Engineer: The target is a 4-oxalocrotonate tautomerase-like domain-containing protein from Aureimonas endophytica: MPHVNVKLATGRSEEQKRELTRRIVEAVTSTVGCDEDAVSVAIQDVPMAEWNDAVYVPEIEPSLDGLYKKPGYGRPG

The starting binder is a nanobody: DVQLVESGGGLVQAGGSLGLSCAASGTLAKVLGVGWYRQAPGKQREMVATSDDLGGIDYADSAKGRFTISRDNAKNTVYLQMNSLKPEDTAVYYCNYAGLDSRRYMRNYWGQGTQVTVSS

The predicted pose of the binder on its target:
Amino acid sequence: MPHVNVKLATGRSEEQKRELTRRIVEAVTSTVGCDEDAVSVAIQDVPMAEWNDAVYVPEIEPSLDGLYKKPGYGRPG
Amino acid sequence: DVQLVESGGGLVQAGGSLGLSCAASGTLAKVLGVGWYRQAPGKQREMVATSDDLGGIDYADSAKGRFTISRDNAKNTVYLQMNSLKPEDTAVYYCNYAGLDSRRYMRNYWGQGTQVTVSS
Repeated sequence: MPHVNVKLATGRSEEQKRELTRRIVEAVTSTVGCDEDAVSVAIQDVPMAEWNDAVYVPEIEPSLDGLYKKPGYGRPG
Repeated sequence: DVQLVESGGGLVQAGGSLGLSCAASGTLAKVLGVGWYRQAPGKQREMVATSDDLGGIDYADSAKGRFTISRDNAKNTVYLQMNSLKPEDTAVYYCNYAGLDSRRYMRNYWGQGTQVTVSS
């Protein structure tokens, strides 16, 4: 039962979010071999000025060594 | 380092208009987004409008249809046109530049703020 949670900087349109969702569902179903009905996708908008405090520090930084794809950016310590 | 200076604030009657500007100076490595935030006394600072480097623009619900963010890249300046002002818009308005420094660290730069007061 895959669940995908996407956090984005604000500014993407609803059409972009729907297209992103469709491509995510396709990637998950074709790769892990599940029905579309098993997949859920959430999208959270985060203002860019809040990114470090709302996303990077609480979620990315503690898991950094374990990420399958690391960011090409960081934050000052 | 980056310095931001807001201007254009002042006292205006309800229903009126104000234009804010924010001039950036200093070394900007890579600007990912710019925005306007506001803080009224006793309240948390809130997003008003943002513009990013991919053409995305977002407004708080309270600003939609009344406020417009724009940029002049030649002057390194971001603007907020505020129309149909209400007493609830009274706050200190801050501009924000968010971006990567030369070491690829995510930084926020803030101005000192400009007071907007809307009288009834």

How does it sit?

Analyst: The structures and binding effects here are all predictions, as none of these nanobodies has been made or assayed. Numbering is sequential along each chain, with no antibody scheme.

The binder's CDR3 lies along target G72 to P76, with R104 and M106 hydrogen bonding backbone to backbone with target G74. Binder L32, A98 and M106 gather around target M48, while Y37, N108 and W110 meet target A49. In CDR2, D52 forms a salt bridge with target R12.

Engineer: What does G56L in CDR2 do?

Analyst: The predicted effect is strongly negative. The glycine grazes target G11 and R12, and with leucine the candidate has no reliable pose. The site may lack room or need glycine's backbone freedom.

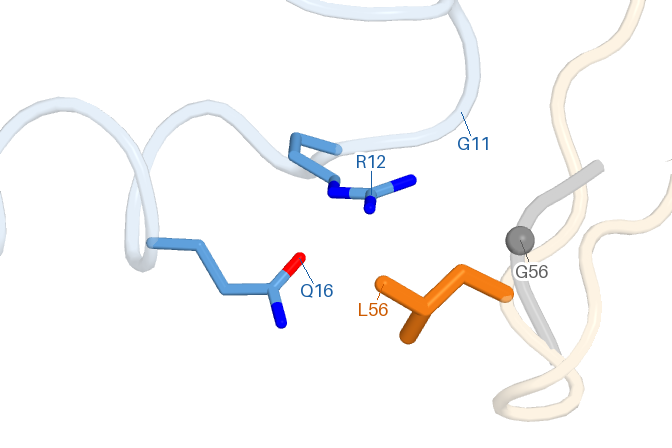
G56L beside target G11, R12 and Q16, with the old side chain in gray, the new in orange and target residues in blue. The close-ups each come from a single predicted structure, whose polar contacts are dashed; the text goes by what most predictions agree on, which may be fewer bonds.

Engineer: And R107A in CDR3?

Analyst: Its predicted effect is negative, so the starting design stays. Arginine rests against target P76, while the alanine candidate cannot be placed with confidence. A methyl group may be too short to cover the proline ring.

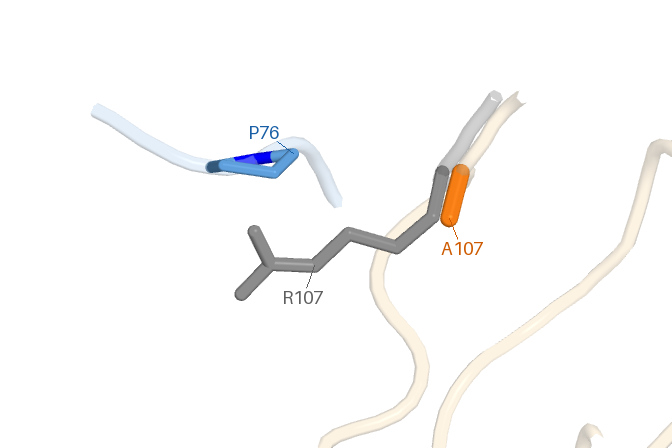
R107A near target P76.

Engineer: What about D58G in CDR2?

Analyst: The predicted effect is positive, making this the current lead. Aspartate lies against target T10, whereas glycine only brushes T10 and G11, and binder L54 loosens against target R12. Reduced contact doesn't explain the gain, though removing a carboxylate may spare the cost of stripping away its water.

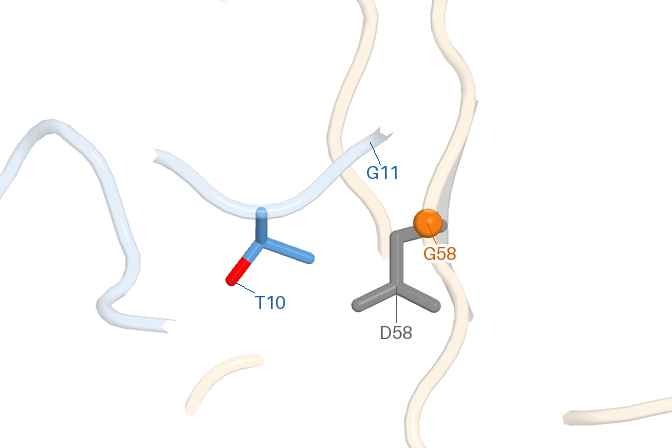
D58G beside target T10 and G11.

Engineer: Suppose CDR2 takes D52I and G58Y together.

Analyst: The pair is negative in the prediction and is dropped. I52 touches target G11 and R12 but cannot keep the salt bridge. Y58 leans on target T10, and binder Y37 loses its packing against target P47. The lost charge pair is a plausible cause, though neither mutation is isolated.

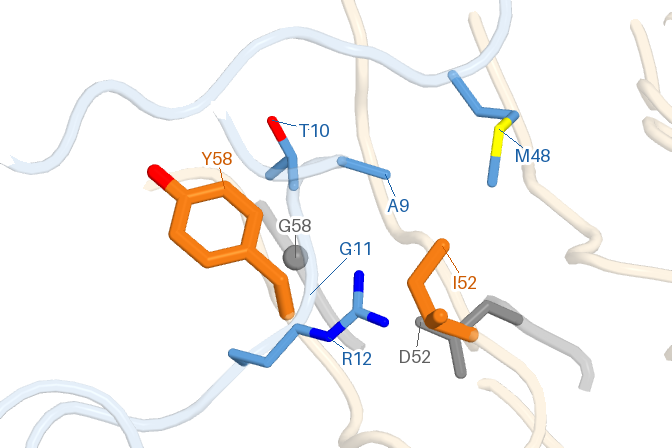
D52I and G58Y among target T10, G11, R12 and M48.

Engineer: How do Y105I and N108V in CDR3 fare?

Analyst: Together they have a positive predicted effect and enter the current lead. Isoleucine covers target G74, R75 and P76 as tyrosine does. Valine stays against target A49, giving up asparagine's hydrogen bond to its backbone. Binder Y37 shifts from target P47 to E50, gaining a hydrogen bond, binder M106 shifts its packing from target N52 to W51, and R107 eases off target P76. Compact hydrophobic side chains may let the interface settle better, but the credit belongs to the pair.

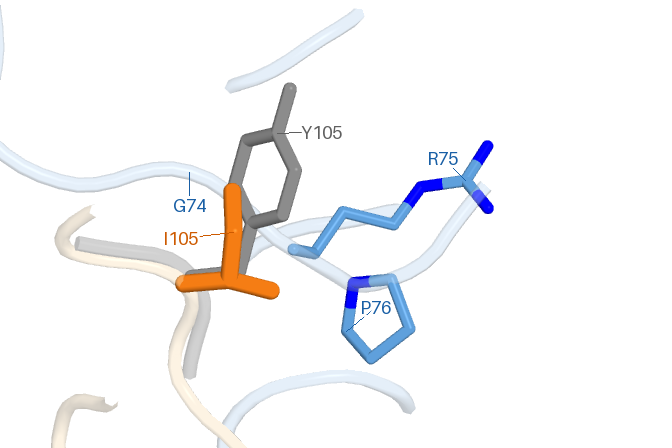
Y105I alongside target G74, R75 and P76.

Engineer: What of T50S in CDR2 with R107T in CDR3?

Analyst: The predicted effect is about neutral, so neither is kept. Serine, like threonine, just reaches target T10. T107 sits more closely on target P76 than arginine now does, with no evident net benefit.

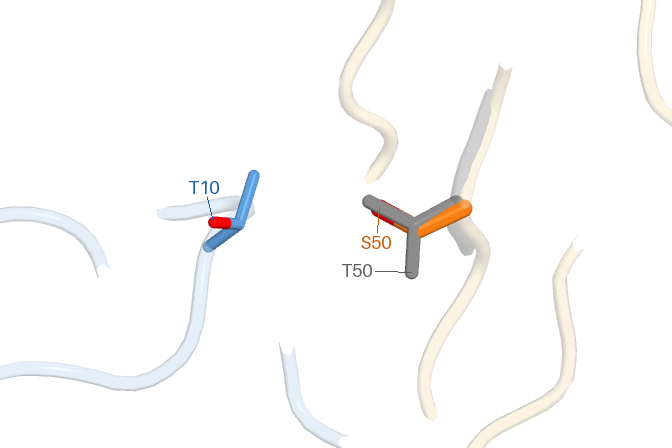
T50S next to target T10.

Engineer: And L32F in CDR1 with V108L in CDR3?

Analyst: A large negative effect is predicted. In the current lead, L32 meets target M48 and V108 meets target A49, but this candidate has no dependable pose. Both side chains grow, so crowding is possible.

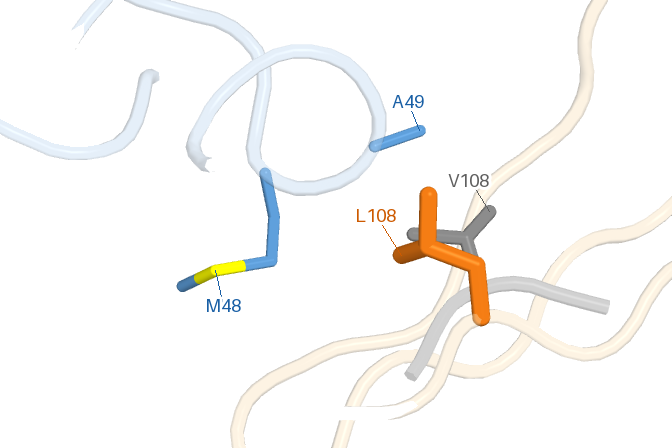
V108L near target M48 and A49.

Engineer: What does V108W do alone?

Analyst: It is strongly negative in the prediction. Valine's fit against target A49 gives way to an uncertain placement. Since this is a single mutation, it suggests that the site cannot house a bulky indole ring.

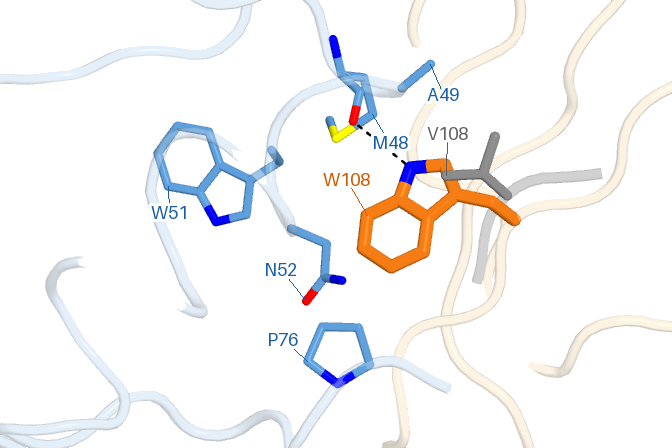
V108W with target M48, A49, W51, N52 and P76.

Engineer: How about G33P in CDR1 and G56D in CDR2?

Analyst: The predicted effect is negative by a wide margin. G33 has no steady target contact, G56 skims target G11 and R12, and no trustworthy pose emerges once they are replaced. An acid near an arginine might look attractive, but both mutations restrict the backbone and could distort the loops.

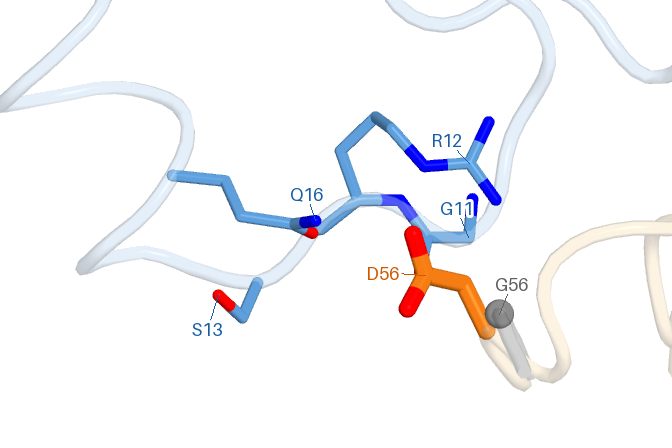
G56D laid onto the earlier design's pose, near target G11, R12, S13 and Q16.

Engineer: What happens with L100E and I105T in CDR3?

Analyst: They have a strongly negative predicted effect. L100 lies against target Y73 and I105 against target G74 to P76, while the new contacts are unresolved. Both replacements are more polar, which probably suits the tyrosine and proline rings poorly.

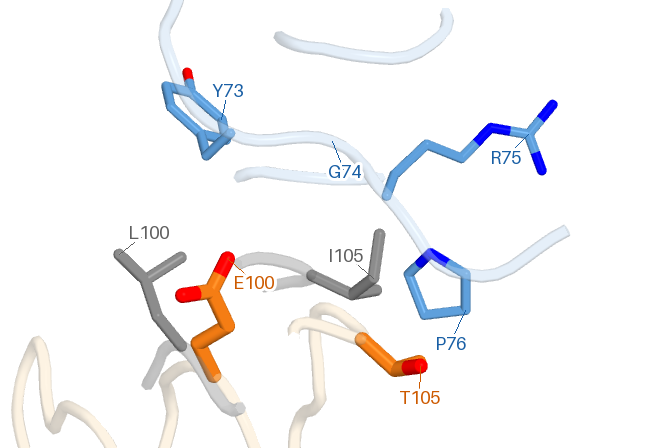
L100E and I105T laid onto the earlier design's pose, beside target Y73, G74, R75 and P76.

Engineer: And L32F in CDR1 paired with L54P in CDR2?

Analyst: The prediction shows a large negative effect, leaving the current lead unchanged. F32 still meets target M48, but P54 loses leucine's light touch on target R12. Binder M106 moves its packing from target W51 to N52, and R107 regains target P76. These shifts hardly explain so large a drop. Both candidates with F32 do badly, though each carries another mutation.

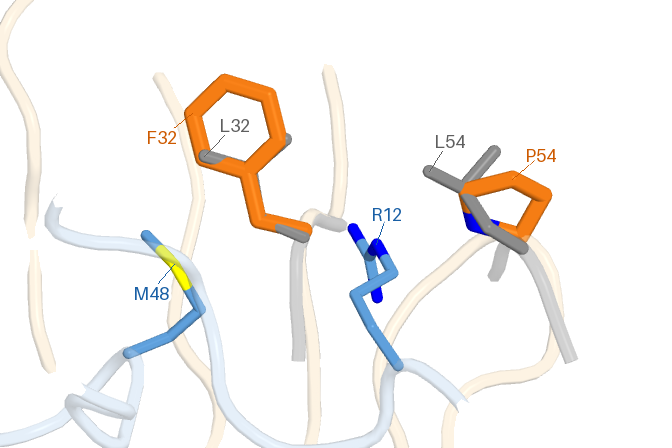
L32F and L54P with target R12 and M48.

Engineer: What do R104K and M106L do in CDR3?

Analyst: Their predicted effect is positive, and the current lead takes both. Lysine loses arginine's hydrogen bond to the backbone of target G72 but keeps the main-chain bond with G74. Leucine retains methionine's backbone bonds to target N52 and G74 and its packing against M48 and W51, and adds packing against N52. The branched side chain may fit more snugly, though its share cannot be separated from lysine's.

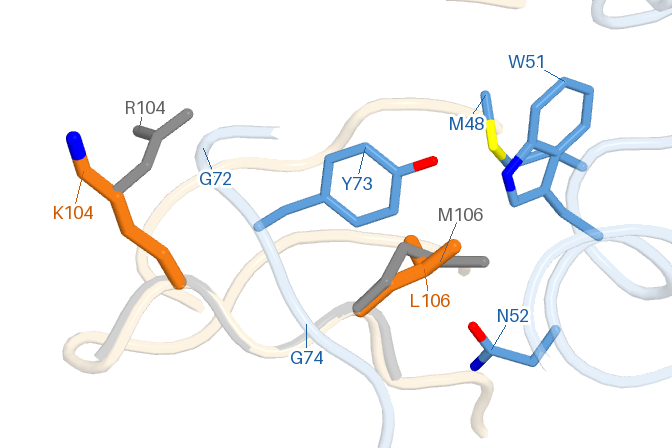
R104K and M106L among target M48, W51, N52, G72 and G74.

Engineer: What about R107G in the same loop?

Analyst: That mutation has a negative predicted effect and is left out. Arginine and glycine both only graze target P76, so the contacts offer no explanation. Glycine may make the loop too flexible.

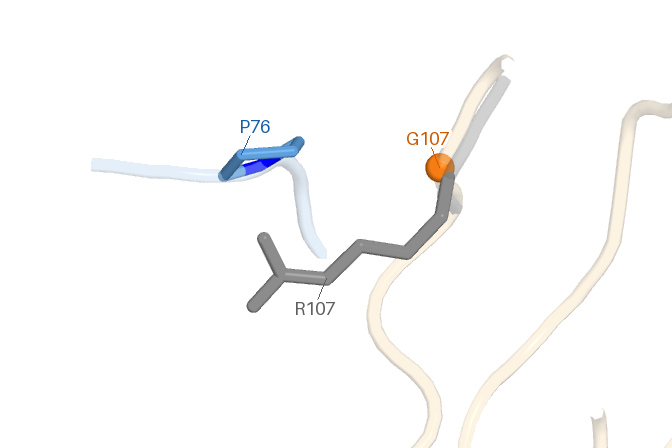
R107G beside target P76.

Engineer: Suppose T50L in CDR2 comes with V108Q in CDR3.

Analyst: The effect is predicted to be strongly negative. T50 lightly touches target T10 and P47, and V108 sits on target A49, whereas the candidate finds no convincing pose. Longer side chains may crowd either site, which fits the poor results with leucine and tryptophan at 108.

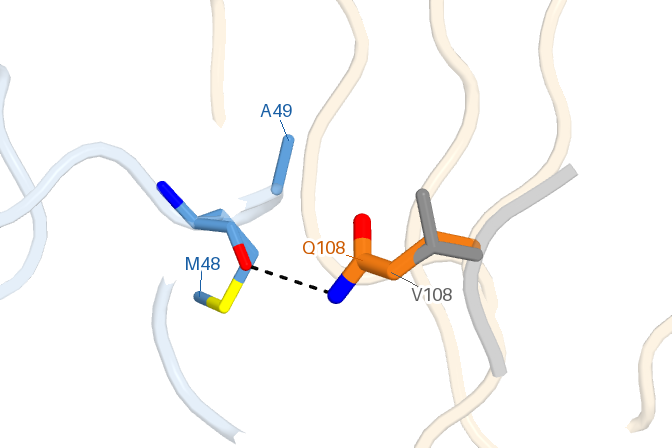
V108Q near target M48 and A49.

Engineer: How do I57H in CDR2 and L106F in CDR3 fare?

Analyst: The predicted effect is positive, and both join the current lead. Histidine, like isoleucine, only brushes target G11. Phenylalanine keeps the backbone bonds and the contact with target M48, trading packing against target W51 and N52 for Y73. An aromatic ring between methionine and tyrosine is a plausible gain, but H57 may also contribute.

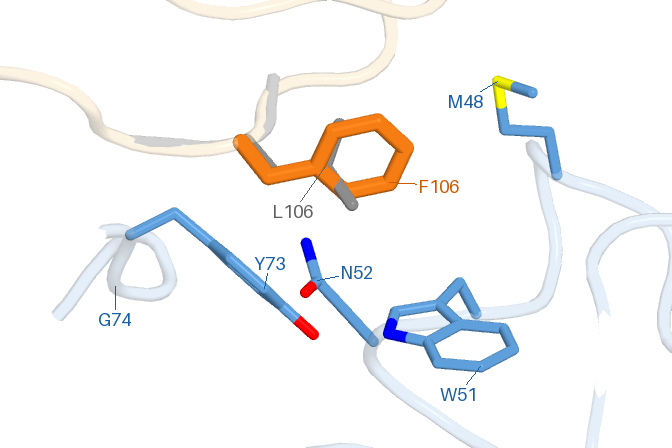
L106F among target M48, W51, N52, Y73 and G74.

Engineer: And G33Q in CDR1 with G56L in CDR2?

Analyst: A strongly negative effect is predicted, so neither is kept. Where G33 grazes target M48, glutamine packs against it and hydrogen bonds to target T10 and the backbones of T10 and M48. L56 presses on target G11 and R12, which glycine only skims, and binder T50 gains a hydrogen bond to target T10. The added contacts don't explain the loss. Loop strain might, as every candidate replacing G56 does badly.

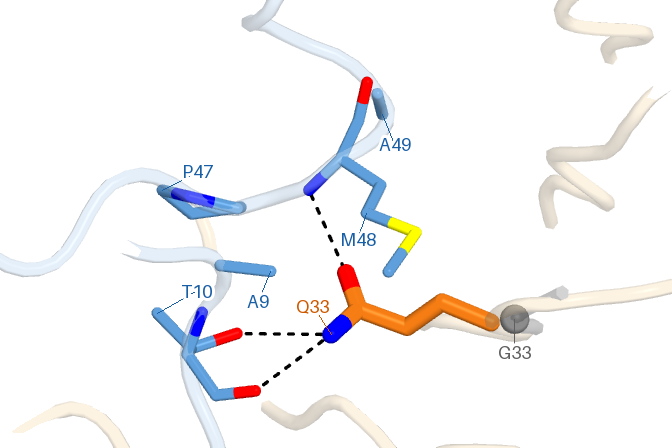
G33Q near target T10, P47, M48 and A49.

Engineer: Which design is best overall?

Analyst: The one carrying I57H, D58G, R104K, Y105I, M106F and N108V, whose combined predicted effect relative to the start is strongly positive and whose interface is confidently modelled.

Its sequence is: DVQLVESGGGLVQAGGSLGLSCAASGTLAKVLGVGWYRQAPGKQREMVATSDDLGGHGYADSAKGRFTISRDNAKNTVYLQMNSLKPEDTAVYYCNYAGLDSRKIFRVYWGQGTQVTVSS

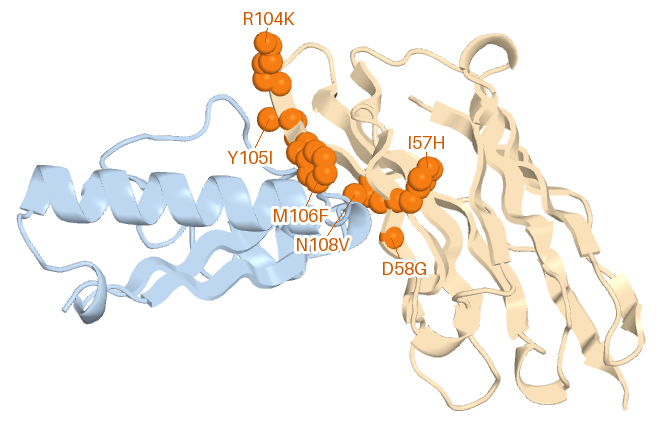
The whole final complex, with the target in pale blue, the binder in pale orange and side chains that differ from the start as orange spheres.

Engineer: What does this target want from a binder?

Analyst: The predictions favor a CDR3 whose backbone pairs with target G74 through positions 104 and 106, supported by well-sized hydrophobic side chains. That means isoleucine at 105 along target G74 to P76, phenylalanine at 106 against target M48 and Y73, and compact valine at 108 on target A49. Binder L32 and A98 also cover target M48. From the framework, Y37 and W110 meet target A49, Y37 hydrogen bonds to target E50, and M47 rests on target P47. Around target R12, the favored arrangement is an acidic D52 with L54 alongside, and glycines at binder 56 and 58.

The predictions disfavor replacing G56, enlarging 108, or trimming 107 to alanine or glycine. With less certainty, since the evidence comes from paired mutations, they also disfavor polar residues at 100 and 105, phenylalanine at 32, proline at 54, replacing G33 and losing the D52 salt bridge.